This site on a glyoxylase I family protein from Alphaproteobacteria poses a mixed chemical problem. A strand edge offers backbone groups that need hydrogen-bond partners, while the aromatic and aliphatic side chains around it need nonpolar cover, with charged residues close by. All structures and outcomes described here were predicted by computer, and none was measured.

Target sequence: MADHDRPLFIEADHVSWTVPDLDAAVRFYTEVFGATELFRMGPLDAADIPRGDDGRDWMASHVNVPGARLTLAMLKLTPNLNFQLVQYDKPDDRRTELPRNCDRGGHHLGLRVDDVDKAARYLAAHGCTVMETIVIDAGPLAGHKNLYVLDPFGHQLEIVD

Starting minibinder, 94 residues: EEDRRDPPFDVSVEGDKLYIEINGKRYVFDYKDNPKKQRAFPIFLKNLPRFFMRFDDFPENFERLRELLEALQDDDEDFADYLDDFFREFFDDD

This is the structural model for those sequences.
């Protein structure tokens, strides 16, 4: 019997980052990256949202964070990628340290650009921490460049060509 | 008075009120003053994120939602049923 149960996974819809200050983050990505804010939702507080038919806290049931209070914005970051930014104001026990690239949960978003050196200078001038550019010497990617970047909130990007 | 661009949609909840803003026009649905509207709240929460993600593809549906919200602003007993039908038709039409 062929396996007919797998759903069709069509395309990447968005990535989501939790940020400390939604307005500042939206401003940064719209002004520096040219992103377009599509919509905003919130504040949404679990205490203000009716419980579902299962009697559970709505935030527990839908985002696995009981008692959460959050506001989110969805941005169009590139023509093919939406980018969600979320600010939580509850619960009070939220971690404030971001994972490093070597830590579990540490991840980065890769963005292709036309000119890595120009992007490095531009991002450094606009509040990002820009690492040293890597130039690939050999193999199928010879001549290509990449670099890692921290946005002003400590989130990690990789810029590639 | 912000430097950032305003979003075309803004949805929030405070107490028993649902706030929806579409292209600068604001709608308020007060569940405390109309308990029958309470059933609409989970319908909005379930459907609005998906709906907003698709508005760039279907600008006339933007106006249909705005017109529906205008018609329902004035305390319609069938509010939740109309809203549920709207989203069902929208997502069924693909």
């Amino acid at each position: 019997m062929a396996d007919h149960d797998r759903p069709l996974f069509i395309e990447a819809d968005h990535v989501s980052w939790t940020v400390p200050d939604l307005d500042a983050a939206v401003r940064f990505y719209t002004e520096v990256f040219g992103a377009t804010e599509l919509f905003r939702m919130g504040p949404l507080d679990a205490a203000d949202i009716p419980r579902g038919d299962d009697g559970r806290d709505w935030m527990a049931s839908h985002v696995n964070v009981p008692g959460a209070r959050l506001t989110l914005a969805m941005l169009k970051l590139t023509p093919n990628l939406n980018f969600q930014l979320v600010q939580y104001d509850k619960p009070d026990d939220r971690r404030t340290e971001l994972p490093r690239n070597c830590d579990r949960g540490g991840h980065h978003l890769g963005l292709r650009v036309d000119d890595v050196d120009k992007a490095a200078r531009y991002l450094a001038a606009h509040g990002c921490t820009v690492m040293e550019t890597i130039v690939i010497d050999a193999g199928p990617l010879a001549g290509h460049k990449n670099l890692y970047v921290l946005d002003p909130f400590g989130h990690q990007l990789e810029i590639v060509d | 008075e912000e430097d950032r661009r305003d979003p075309p949609f803004d949805v929030s909840v405070e107490g028993d009120k649902l706030y929806i803003e579409i292209n600068g026009k604001r709608y308020v649905f007060d569940y405390k003053d109309n308990p029958k509207k309470q059933r609409a709240f989970p319908i909005f929460l379930k459907n609005l994120p998906r709906f907003f993600m698709r508005f760039d593809d279907f600008p006339e549906n933007f106006e249909r939602l705005r017109e529906l919200l205008e018609a329902l602003q004035d305390d319609d007993e069938d509010f939740a049923d109309y809203l549920d039908d709207f989203f069902r038709e929208f997502f069924d039409d693909d």

In the starting design, the binder's first strand (F9 to V13) paired with the backbone of target R40, G42 and P43. Its first helix laid F41, L45, P49, F52 and M53 across a nonpolar surface that included target F39, M41, I49 and W58. Every change below is to the binder, and each variant was made from and compared with the working design, the best one up to that point.

## Variant 1

G15K, F52Q, M53W and D56P together were predicted to destabilize the complex. Helix residues F52 and M53 had both rested on target F39, with M53 also reaching target M74 and N82, while loop residues G15 and D56 had only grazed the target. The variant could not be placed reliably. A polar glutamine and a bulky tryptophan may have fitted the F39 patch poorly, though the loop changes could also have contributed.

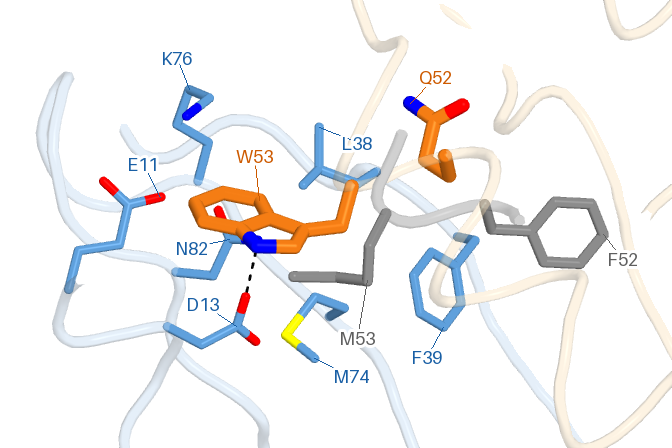
Binder M53W and F52Q near target F39, M74 and N82, with old side chains in gray, new ones in orange and target residues in blue. In every panel, a dashed line is a polar contact in that particular model; the discussion ignores those that don't recur across predictions.

## Variant 2

Pairing V11Y with D56P was predicted to destabilize the complex. V11, in the middle of the first strand, had hydrogen-bonded through its backbone to target R40 and G42 and leaned on target M41. No dependable binding geometry emerged. Tyrosine may have been too large there, or proline may have strained the loop at 56.

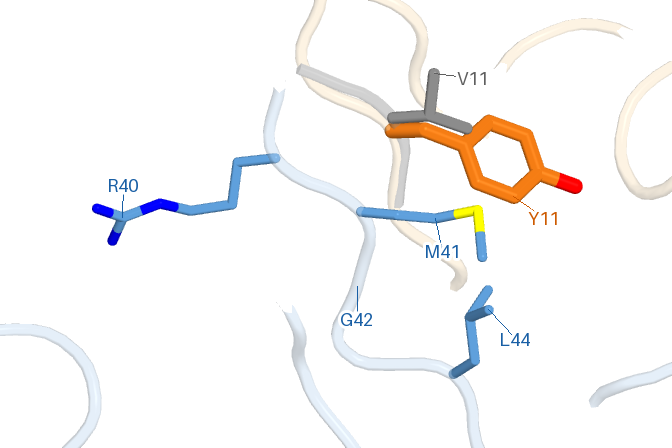
Binder V11Y beside target R40, M41, G42 and L44.

## Variant 3

Y19K and F90A were predicted to stabilize the complex, and both entered the working design. Position 19 in the second strand and position 90 in the third helix made no consistent contact with the target before or after. The contacts therefore did not explain the gain, which may have come through the binder's own fold.

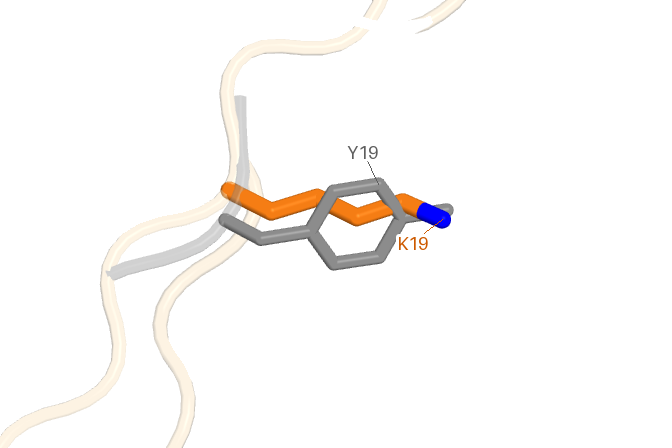
Binder Y19K, with no target residue near enough to be drawn.

## Variant 4

With P49D and F52I, the complex was predicted to be strongly destabilized. In the working design P49 lay against target F39 and M41, and F52 against F39. The variant's position on the target was uncertain. Burying aspartate on a nonpolar surface would cost it its water, and isoleucine could not offer a flat aromatic face, so either change could have hurt.

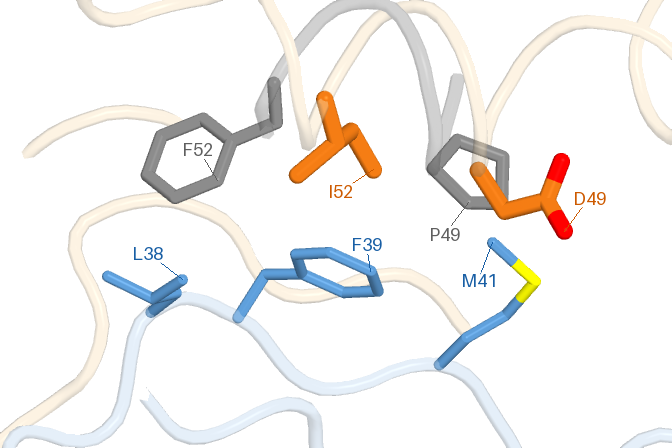
Binder P49D and F52I next to target L38, F39 and M41.

## Variant 5

D6M, V11I, P42A and P49L were predicted to destabilize the complex severely. Loop residue D6 had held no lasting contact, and helix residue P42 had just brushed target W58, whereas V11 and P49 both touched target M41. Enlarging both might have crowded that methionine, but the modelled arrangement was too uncertain to show it.

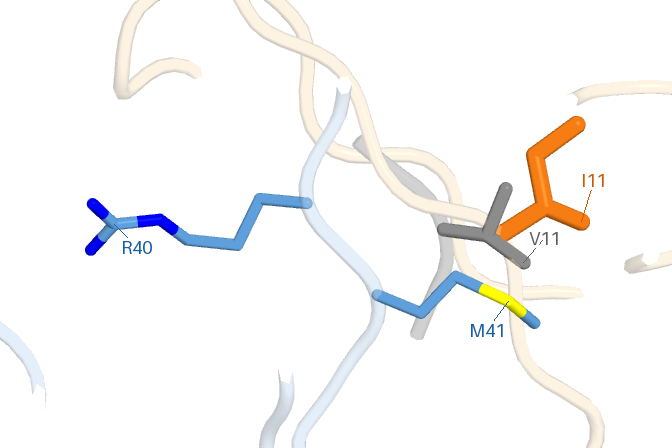
Binder V11I, laid onto the earlier design's pose, beside target R40 and M41.

## Variant 6

F9L, E14L, L45I and P49Y were predicted to leave the stability of the complex about the same, and were not kept. L9 preserved the packing on target F39 and the backbone bond to R40, and L14 only skimmed the target. I45 still met target L44, I49 and W58 but lost M41. Y49 covered target F39 and M41 and added a hydrogen bond to Q84, while binder P42 picked up target I49, P50 and W58. Position 49 could evidently hold a large ring in this setting, yet the added contacts brought no net gain.

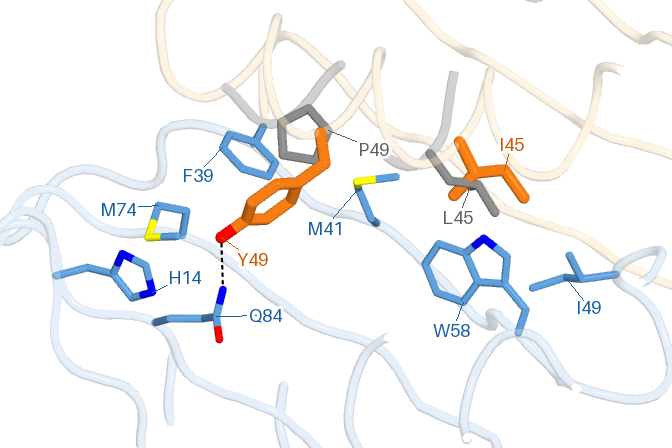
Binder L45I and P49Y among target F39, M41, I49, W58 and Q84.

## Variant 7

The combination of D6T, D10Y, S12M and F52V was predicted to destabilize the complex. T6, like D6, stayed clear of the target. On the strand, Y10 went beyond aspartate's glancing contact to lie on target R40 and hydrogen-bond to the G42 backbone, and M12 reached P43 as well as G42. However, binder V13 lost its backbone bond to target P43, and V52 met target F39 with a much smaller side chain. These losses plausibly outweighed the additions.

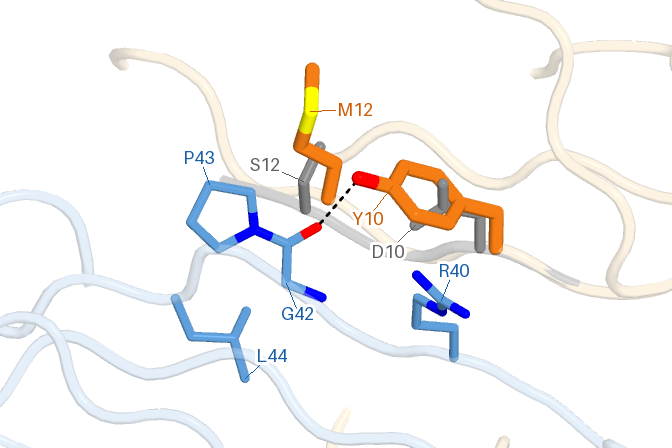
Binder D10Y and S12M along target R40, G42, P43 and L44.

## Variant 8

Combining P49D with F52L was predicted to destabilize the complex. No trustworthy placement showed what became of the packing on target F39 and M41. The penalty was smaller than in variant 4, which differed only at position 52, so leucine seemed less harmful than isoleucine there, perhaps because it suits a helix better. The shared aspartate remained a suspect but was never tried alone.

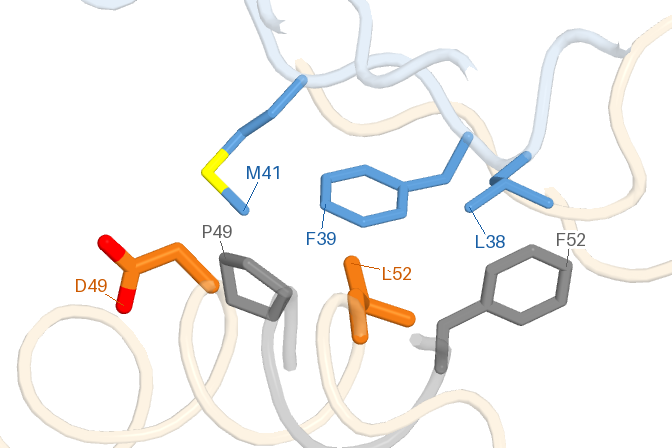
Binder P49D and F52L next to target L38, F39 and M41.

## Variant 9

On its own, F9K was predicted to stabilize the complex, and it was carried forward. Like phenylalanine, lysine at the start of the strand packed on target F39 and kept the backbone bond to R40, so the contacts gave no clear reason for the gain. Its methylene chain may have supplied enough cover while its charged tip stayed in water.

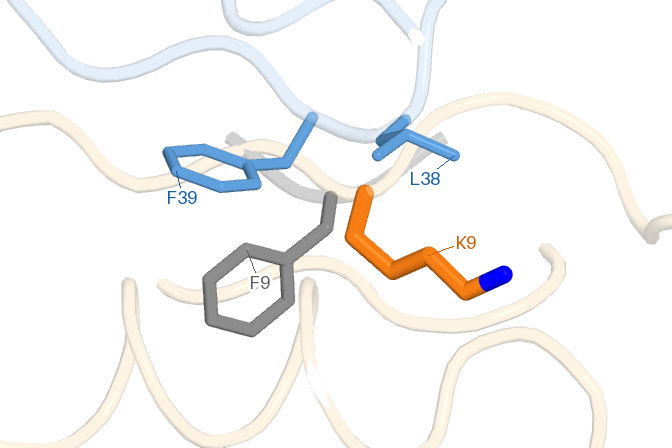
Binder F9K beside target L38 and F39.

## Variant 10

K9R, V11N, F41L and F52Y were predicted to make the complex less stable. R9 still touched target F39 and hydrogen-bonded to the L38 backbone, but the backbone pairing with R40 was gone. N11 kept valine's contacts and added a bond to the target R40 backbone, though it put a polar amide against M41. L41 met target I49 as well as P50, and Y52 stayed on F39. Weaker strand pairing or the partly buried amide may have cost more than the new contacts returned.

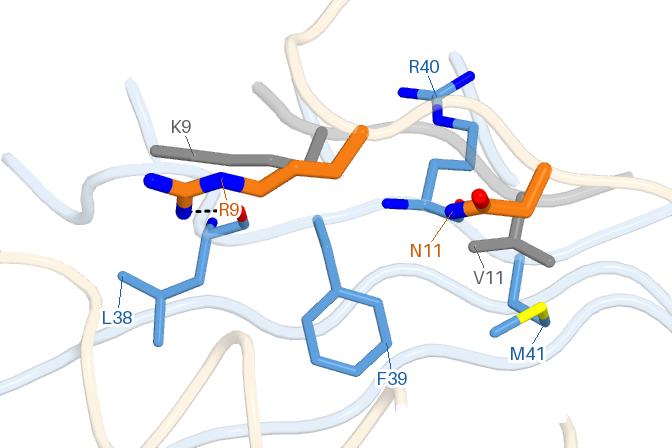
Binder V11N and K9R along target L38, F39, R40 and M41.

## Variant 11

For F41D with L45F, the prediction was a large destabilization of the complex. These helix residues had covered nonpolar ground, F41 on target P50 and L45 between target M41, I49 and W58. The variant had no well-defined position on the target. Aspartate would be a poor partner for a proline ring, and phenylalanine may have overfilled the leucine's space.

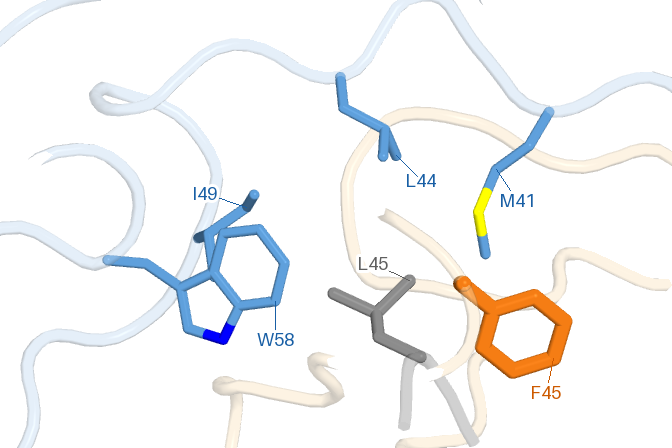
Binder L45F, laid onto the earlier design's pose, among target M41, L44, I49 and W58.

## Variant 12

D16S and L45A were predicted to destabilize the complex. Loop position 16 had no regular contact in either form. A45 retained target W58 but no longer reached M41 or I49, and a new contact between binder Q38 and target P50 did not compensate. The lost nonpolar packing at 45 was the likelier cause.

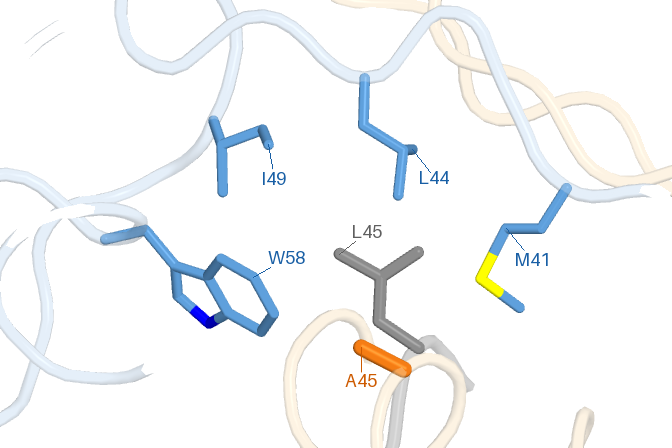
Binder L45A facing target M41, L44, I49 and W58.

## Variant 13

N23G, K36L, R39K and P42L were predicted to stabilize the complex greatly, and all four joined the working design. Loop position 23 and helix positions 36 and 39 stayed off the target. L42 packed on target P50, where the proline had made no sustained contact, and binder Q38 also reached P50. The gain came even though binder V13 left target L44 and binder D16 approached the like-charged target D48. Leucine may have both covered P50 and regularized the helix, but it was not tested separately.

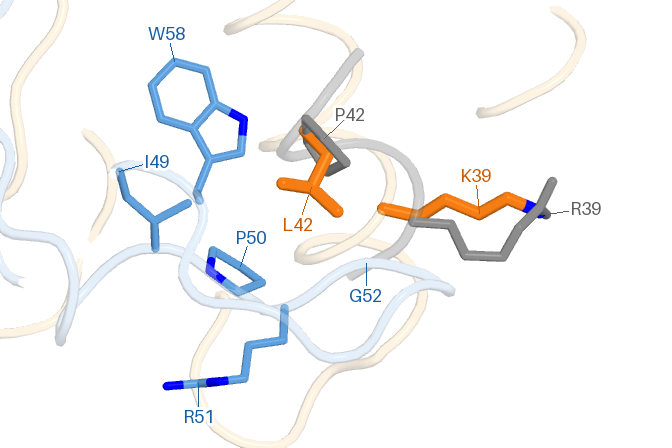
Binder P42L and R39K, shown with target I49, P50, R51 and W58.

## Variant 14

V13I and M53L were predicted to destabilize the complex sharply. I13 kept the backbone bond to target P43 and the contact with D48, and added L44. L53 held target M74 and N82 but lost F39, and binder L42 came off target P50. The branched leucine may have lacked methionine's reach, or the larger strand residue may have shifted the binder.

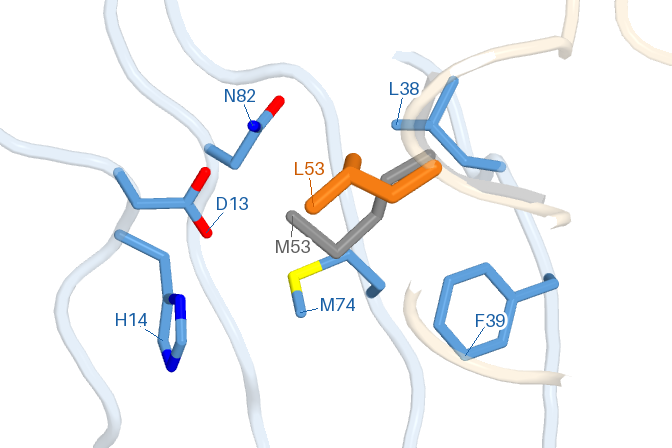
Binder M53L near target F39, M74 and N82.

## Variant 15

A large destabilization of the complex was predicted for F52M with M53V. M52 remained on target F39, though without a ring, and V53 touched F39 and M74 but fell short of N82. Binder K9 also lost target F39, while binder V13 and L45 gained target L44. Thinner cover around F39 was a plausible cause.

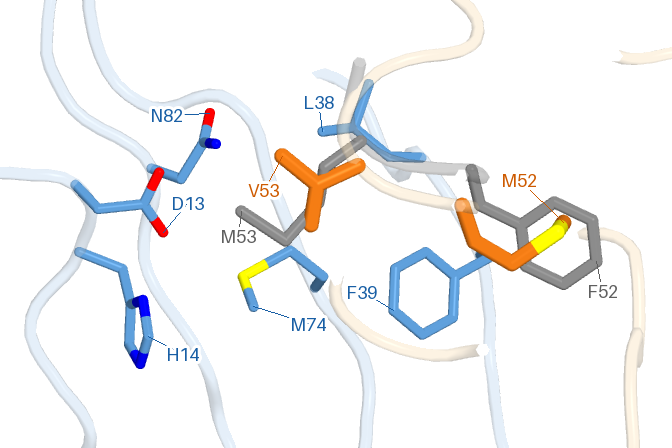
Binder M53V and F52M near target L38, F39, M74 and N82.

## The final design and what the target wants

Variant 13 was the best overall, with a confidently modelled interface and a complex predicted to be far more stable than the starting one. It carried F9K, Y19K, N23G, K36L, R39K, P42L and F90A.

Final sequence: EEDRRDPPKDVSVEGDKLKIEIGGKRYVFDYKDNPLKQKAFLIFLKNLPRFFMRFDDFPENFERLRELLEALQDDDEDFADYLDDFFREAFDDD

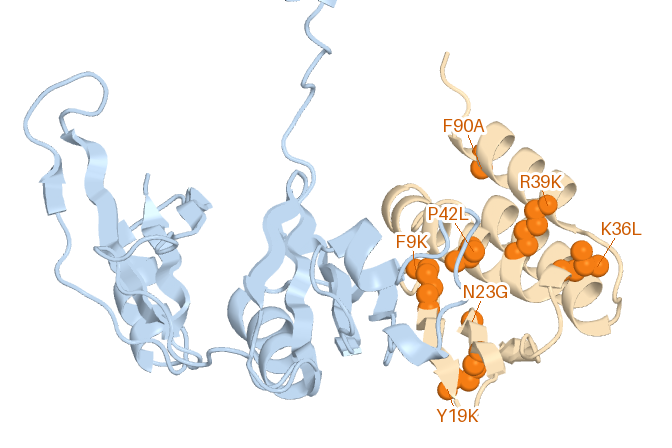
The final complex, with the target in pale blue, the binder in pale orange and side chains that differ from the start as orange spheres.

The predictions favored a binder strand paired with the backbone of target R40, G42 and P43, with compact valines at 11 and 13. At position 9 they preferred lysine to phenylalanine, the only change tested alone. On the helix they favored nonpolar cover: F41 and L42 on target P50, a leucine-sized residue at 45 against target I49 and W58, and proline at 49 on target F39 and M41, although tyrosine there was tolerated in combination. Binder F52 on target F39, and the long, flexible M53 spanning target F39, M74 and N82, completed the surface. Every variant that replaced 11, 13, 52 or 53 fared worse, though always with other changes present.

The predictions argued against aspartate at 41 or 49, a much smaller or larger residue at 45, and extra side-chain contacts that came with a loss of strand pairing.